Q: The target is profilin from octopus: MSWEDWGRCLKETQTGAIAANECGIYSLEGLPWYTSNKQLDSETVKELAKVFSDASVCSVMYRGSKYFKIQIDENMAKFKCSERGLVVGLGNGFILVAETDGPSNPLCNCVVALNHVLQALNNAQIGQ

The starting minibinder is: NPYSLEELREDLEQRLQFLIDDIVRVLASGDSPEEKRRKIAEFIDDFVFMVKNAIEAYFVSHQ

Co-folded model of the target and the binder:
Amino acid sequence: MSWEDWGRCLKETQTGAIAANECGIYSLEGLPWYTSNKQLDSETVKELAKVFSDASVCSVMYRGSKYFKIQIDENMAKFKCSERGLVVGLGNGFILVAETDGPSNPLCNCVVALNHVLQALNNAQIGQ
Amino acid sequence: NPYSLEELREDLEQRLQFLIDDIVRVLASGDSPEEKRRKIAEFIDDFVFMVKNAIEAYFVSHQ
Repeated sequence: MSWEDWGRCLKETQTGAIAANECGIYSLEGLPWYTSNKQLDSETVKELAKVFSDASVCSVMYRGSKYFKIQIDENMAKFKCSERGLVVGLGNGFILVAETDGPSNPLCNCVVALNHVLQALNNAQIGQ
Repeated sequence: NPYSLEELREDLEQRLQFLIDDIVRVLASGDSPEEKRRKIAEFIDDFVFMVKNAIEAYFVSHQ
């Protein structure tokens, strides 16, 4: 699969439900492997990754807005900025980013789509 | 840099404003009463999680 194919898998679940409005796939150093919109700078990518290793991080700046962490586990973090949603996935050597711009694109679908891509890329050892 | 009390206050105030705006918007919507209750319960849960996270971030940052 191409990187664009993985990007489409972040924007739509395997069952065809609408997921992310915009998404990206980056190395841990912030190198873009795929972006559906303007790429994030490397510092932003590193700050998103830091959420998984630094419990003192309770919010992130994302595209000029402050997003507050509302859920986190070992490899997935969810944030909100009012109605806008952001899901970040930590893979083996890579970061997945999926955002919604409102309630029409449920954050839960982003979680489902992101988890599928996360598992597939980890199984393929892409970031190793 | 440690997560300061000033940052904590600002973050709580901003998130509380979002919660208030979200609650008002849902109450003013055309959703059913059951759906309104469900959405607002979720907003409150998200807010509580955020508050707990911010407080823990403060303690971790100062250790």

A: All structures and binding effects here are computed rather than measured.

Q: Binder F49, in helix 2, rests against target I70 and Q71. Explain what the mutation F49G does to binding.

A: It is predicted to enhance binding, so this becomes the template, the best design so far. G49 only grazes target K69 and I70. Binder N53 gains a hydrogen bond to the target I70 backbone, while binder F18 loses target F68. Removing the ring may let the helix settle against the target's strand.

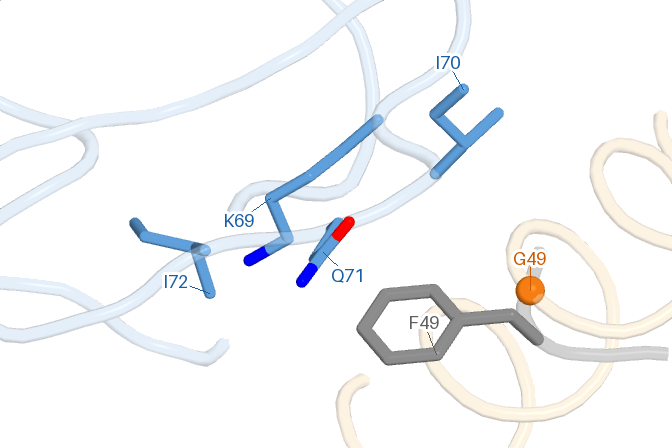
F49G near target K69, I70 and Q71, with the old side chain gray, the new residue orange and target residues blue. Dashes in these pictures mark polar contacts in a single prediction; the description keeps to bonds found in a majority of the models.

Q: Binder D46, in helix 2, touches target I70 and forms a salt bridge with target K80. Does D46M weaken the interaction?

A: Yes, the predicted interaction is far weaker, and the template stays. No reliable pose emerges, but losing the charge partner for target K80 is a plausible cause in this template.

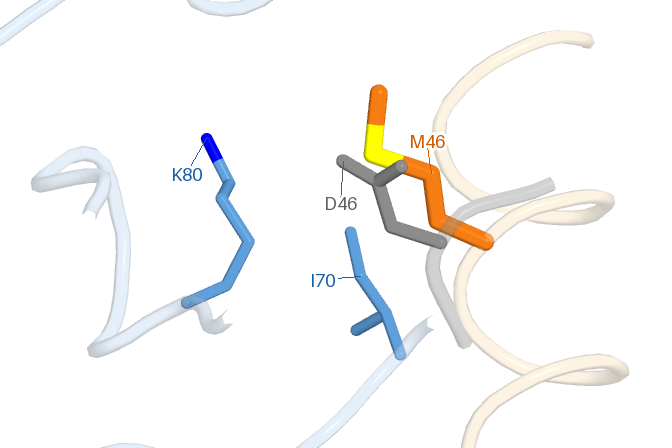
D46M beside target I70 and K80.

Q: Compared with the template, does D46W, replacing the same bridging aspartate, improve binding?

A: No, predicted binding declines sharply, so D46 stays. The pose is again uncertain. Tryptophan cannot form the salt bridge, and its bulk may be hard to fit.

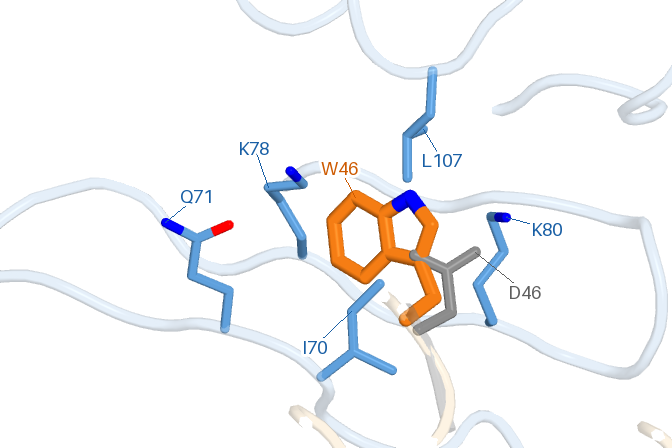
D46W laid onto the earlier design's pose, near target I70, K80 and L107.

Q: Binder D11, in helix 1, forms a salt bridge with target K66 and touches target F68. Explain what D11Y does.

A: It greatly impairs modelled binding and is dropped. The binder cannot be placed with confidence; presumably a neutral ring is no substitute for the charge pair.

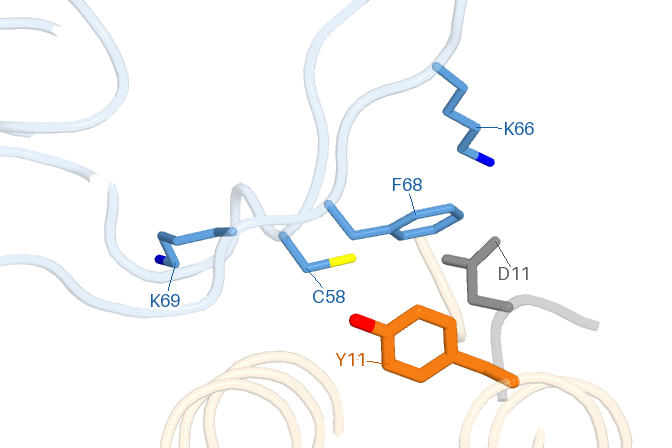
D11Y near target K66 and F68.

Q: Binder R15, in helix 1, lies against target F68. Does R15Y weaken the interaction?

A: No, it is predicted to tighten, and R15Y joins the template. Y15 still meets target F68, which may favor an aromatic neighbor. Binder F18 regains target F68, binder M50 reaches target I70, and binder N53 hydrogen-bonds to the target K69 backbone. Binder D22 loses a hydrogen bond to target S82.

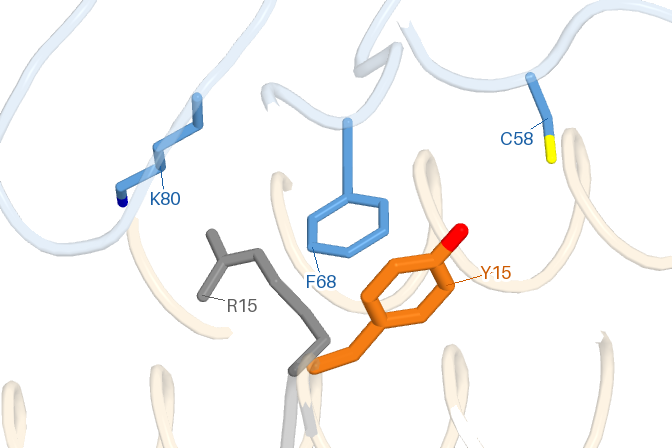
R15Y near target C58, F68 and K80.

Q: Binder F18, in helix 1, contacts target F68, C81 and S82. Does F18V improve on the template?

A: No, computed binding declines, so F18 stays. Valine merely brushes target S82 and is probably too short to cover this patch.

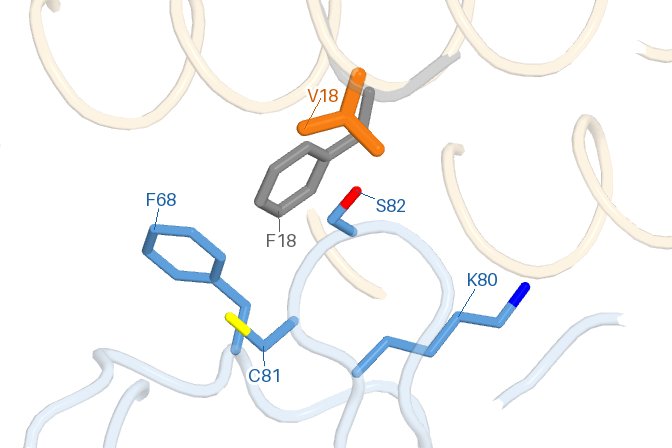
F18V facing target F68, C81 and S82.

Q: Binder M50, in helix 2, touches target F68 and I70. Explain the effect of M50F.

A: It greatly enhances predicted binding and enters the template. F50 sits against target C58 and F68, where a rigid ring likely fits the nonpolar surface better. Binder Y15 reaches target I70, and binder D22 regains its bond to target S82. Binder N53 loses its backbone bond to target K69, while binder A57 and V60 lose target C58 and S56, respectively.

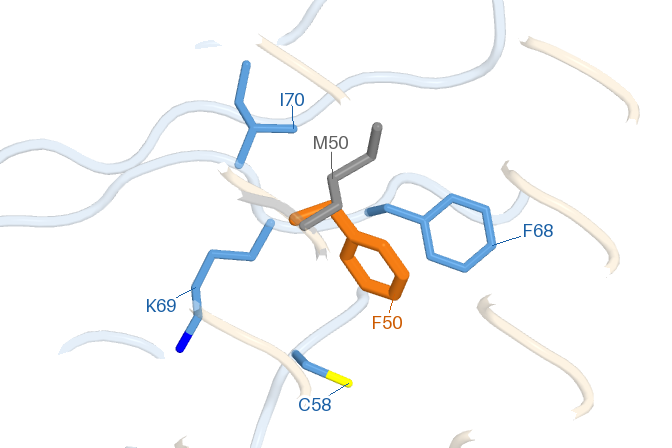
M50F beside target C58, F68 and I70.

Q: Binder A57, in helix 2, touches target S56. Does A57P weaken the interaction?

A: Yes, severely in the prediction, so A57 stays. P57 meets target A55 instead. Binder Y3 gains target S56, binder A54 replaces F50 against target C58, and binder V60 loses target A55. Proline lacks a backbone amide hydrogen and probably distorts the helix.

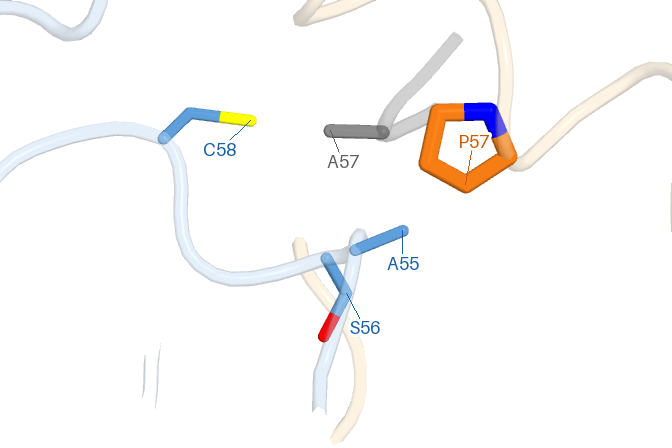
A57P near target A55, S56 and C58.

Q: Binder D46 still touches target I70 and pairs with target K80. Does D46E bind better than the template?

A: No, predicted binding is on a par, and the template stays. E46 keeps both contacts and also lies against target K80, while binder N53 regains its bond to the target K69 backbone. Either acid seems to reach the lysine adequately.

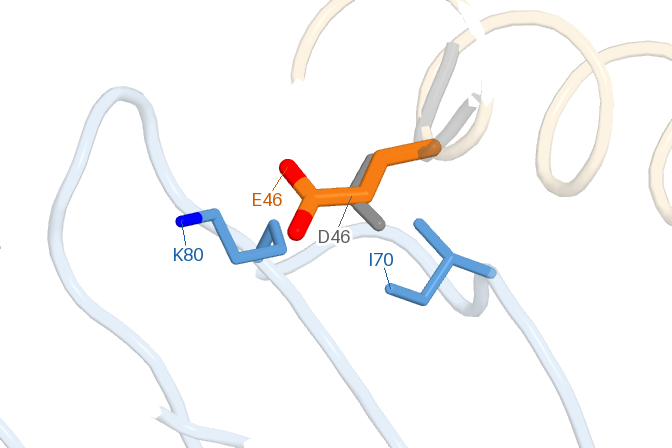
D46E beside target I70 and K80.

Q: The next trial combines D22E and R25K in helix 1 with F43M and S61D in helix 2. Binder D22 hydrogen-bonds to target S82, near the like charge of target E83. Binder R25 and F43 both touch that glutamate, R25 with a salt bridge, and binder S61 grazes target S56. Explain what the set does.

A: It impairs modelled binding and is dropped. E22, K25 and M43 make no stable target contact, and D61 still only grazes target S56. Binder N53 moves its backbone bond from target I70 to K69. Releasing the target's S82–E83 loop may explain the decline, but no single mutation can be blamed.

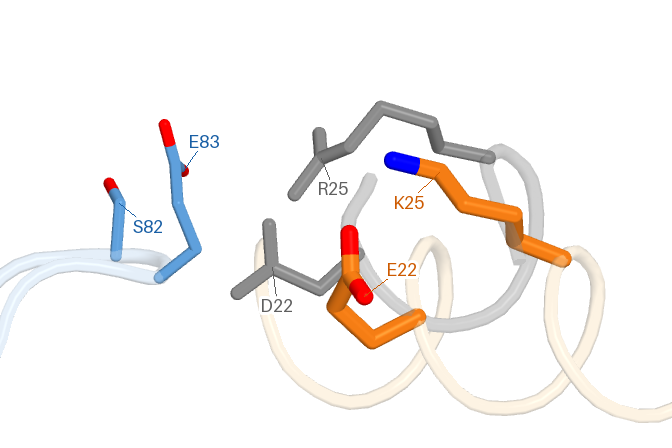
D22E and R25K near target S82 and E83.

Q: Does D11L, replacing the binder aspartate that contacts target K66 and F68, weaken the interaction?

A: Yes, the computed interaction is much weaker, with no dependable pose, so D11 stays. As both leucine and tyrosine fare badly, the negative charge probably matters.

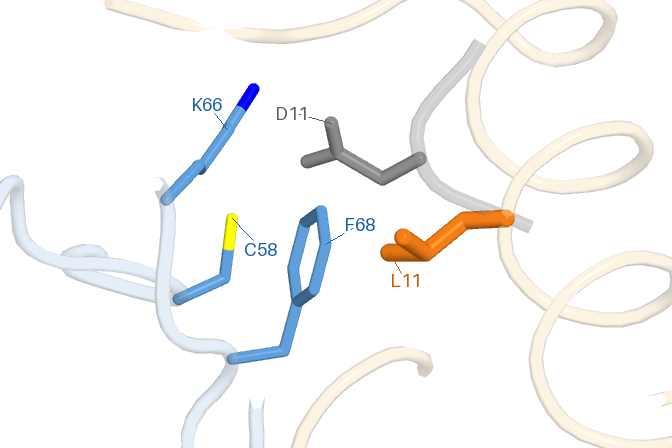
D11L near target C58, K66 and F68.

Q: Binder Y3, in a loop, touches target C58. Binder R25 and D46 pair with target E83 and K80, respectively, and binder F50 covers target C58 and F68. Do Y3F, R25H, D46I and F50M together improve on the template?

A: No, predicted binding declines steeply, and none is kept. F3 retains target C58, H25 only skims target E83 and P103, I46 touches target I70, and M50 meets target F68 and I70. Binder D22 trades target S82 for a salt bridge with target K80. Undoing M50F probably contributes, though this trial cannot separate the effects.

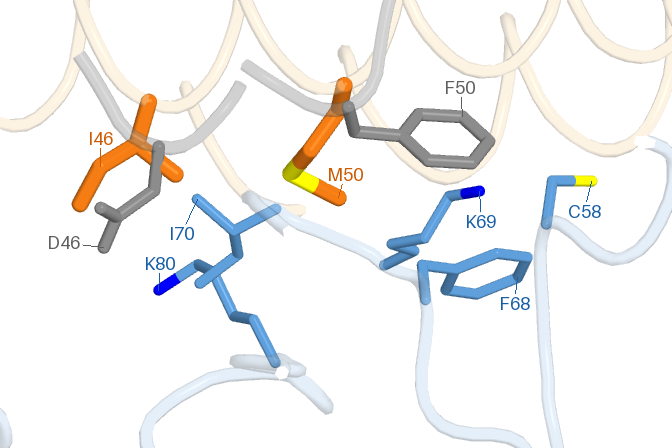
F50M and D46I near target C58, F68, I70 and K80.

Q: Binder Y15 now contacts target F68 and I70. Explain what the reversal Y15R does.

A: It greatly impairs predicted binding, so Y15 stays. Arginine keeps only target F68. Binder V60 gains target S56, but binder F50 loses target C58 and binder D22 its bond to target S82. Tyrosine may help seat the nonpolar cluster better than a charged side chain does.

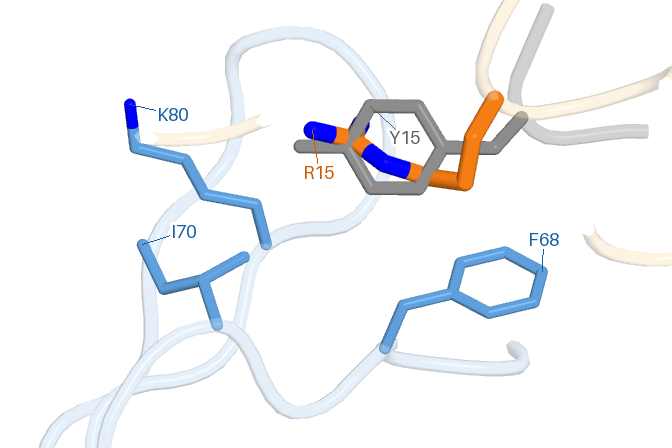
Y15R near target F68, I70 and K80.

Q: Binder F43 rests on target E83. Does F43K weaken the interaction?

A: No, the modelled interaction is essentially unaffected, and the template stays. K43 forms a salt bridge with target E83, while binder R25 loses its packing there. An exposed charge pair may gain little over contact with water.

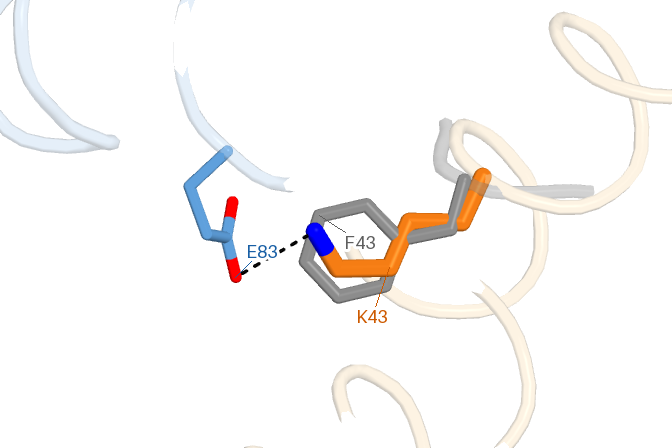
F43K beside target E83.

Q: Does Y15L, replacing the binder ring against target F68 and I70, improve on the template?

A: No, predicted binding declines, and the mutation is dropped. Leucine keeps target F68 but not I70, and binder D22 loses its bond to target S82. The shorter, branched side chain may fill this space less well.

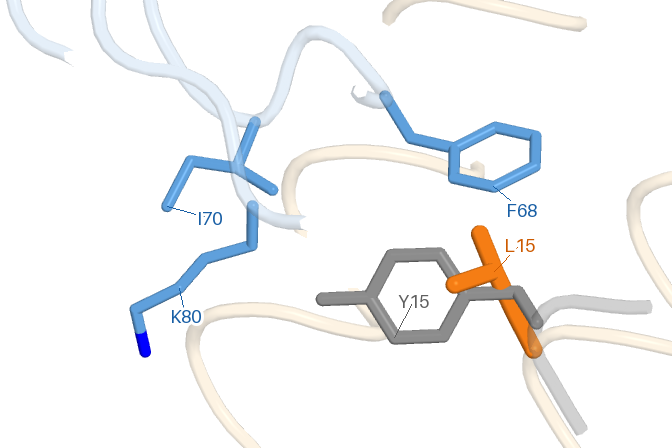
Y15L near target F68, I70 and K80.

Q: Binder F50 lies against target C58 and F68. Explain what F50Q does.

A: It strongly impairs computed binding, so F50 stays. Q50 touches target F68 and I70, as methionine did, and binder Y15 loses target I70. A flexible, polar amide likely suits this nonpolar patch poorly.

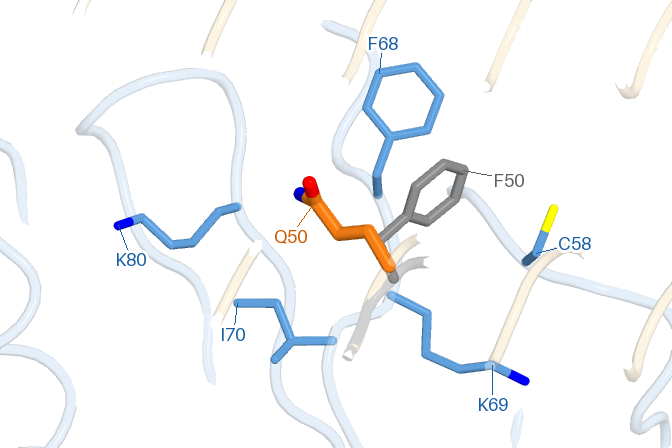
F50Q beside target C58, F68 and I70.

Q: Binder Y15 touches target F68 and I70, binder F43 touches target E83, and binder D46 contacts target I70 and K80. Binder N53, in helix 2, meets target K69 and hydrogen-bonds to the target I70 backbone. Do Y15M, F43Y, D46M and N53I together weaken the interaction?

A: No, it is predicted to tighten, and all four enter the template. M15 keeps target F68, Y43 grazes target K80 and P103, M46 lies along target I70 and K80, and I53 spans target C58, K69, I70 and Q71. Binder A57 and V60 regain target C58 and S56, respectively, and binder D22 leaves target S82 to pair with target K80.

Broader nonpolar packing plus that replacement salt bridge may explain why D46M is now tolerated. The bridge also appeared in the set containing D46I, so it is no guarantee, and no single mutation can take the credit.

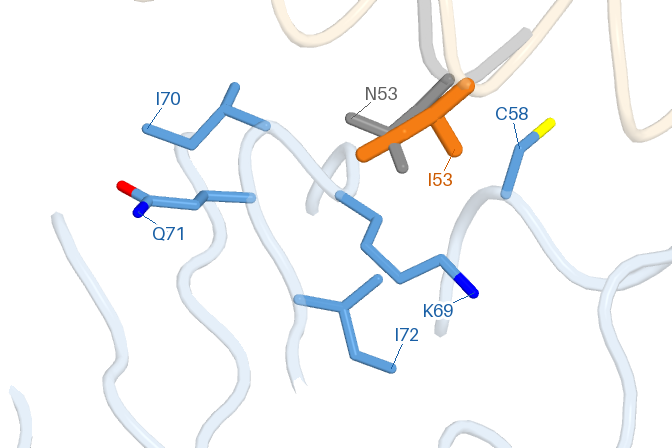
N53I against target C58, K69, I70 and Q71.

Q: Which design is best overall?

A: That latest template, carrying R15M, F43Y, D46M, F49G, M50F and N53I relative to the start. It is predicted to bind far better than the starting design, with a confidently modelled interface.

Its sequence is: NPYSLEELREDLEQMLQFLIDDIVRVLASGDSPEEKRRKIAEYIDMFVGFVKIAIEAYFVSHQ

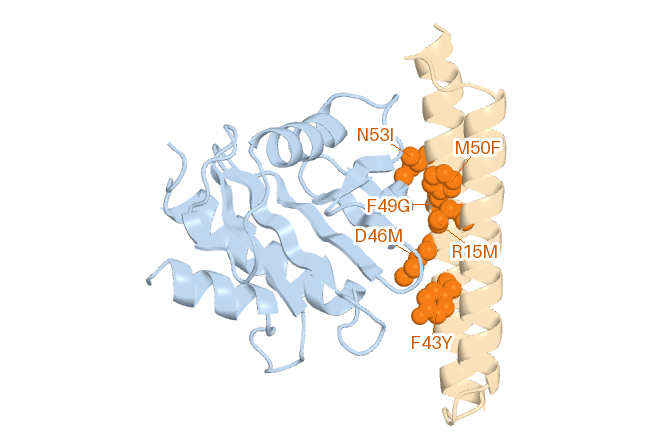
The final complex, with the target pale blue, the binder pale orange and side chains that differ from the start as orange spheres.

Q: What does this target want from a binder?

A: The predictions favor nonpolar coverage of target C58, F68 and I70. On the binder, that means phenylalanine at 18 and 50, with glycine preferred to phenylalanine at 49. At binder position 15, tyrosine outperforms arginine and leucine. Binder M15, M46 and I53 are supported only as part of a combination.

Around that patch, they favor complementary charges: binder D11 for target K66, an acid at binder 46 or 22 for target K80, and, less certainly, binder R25 for target E83. They disfavor tyrosine or leucine at binder position 11, valine at 18, methionine or glutamine at 50, proline at 57, and removing the acid at 46 on its own.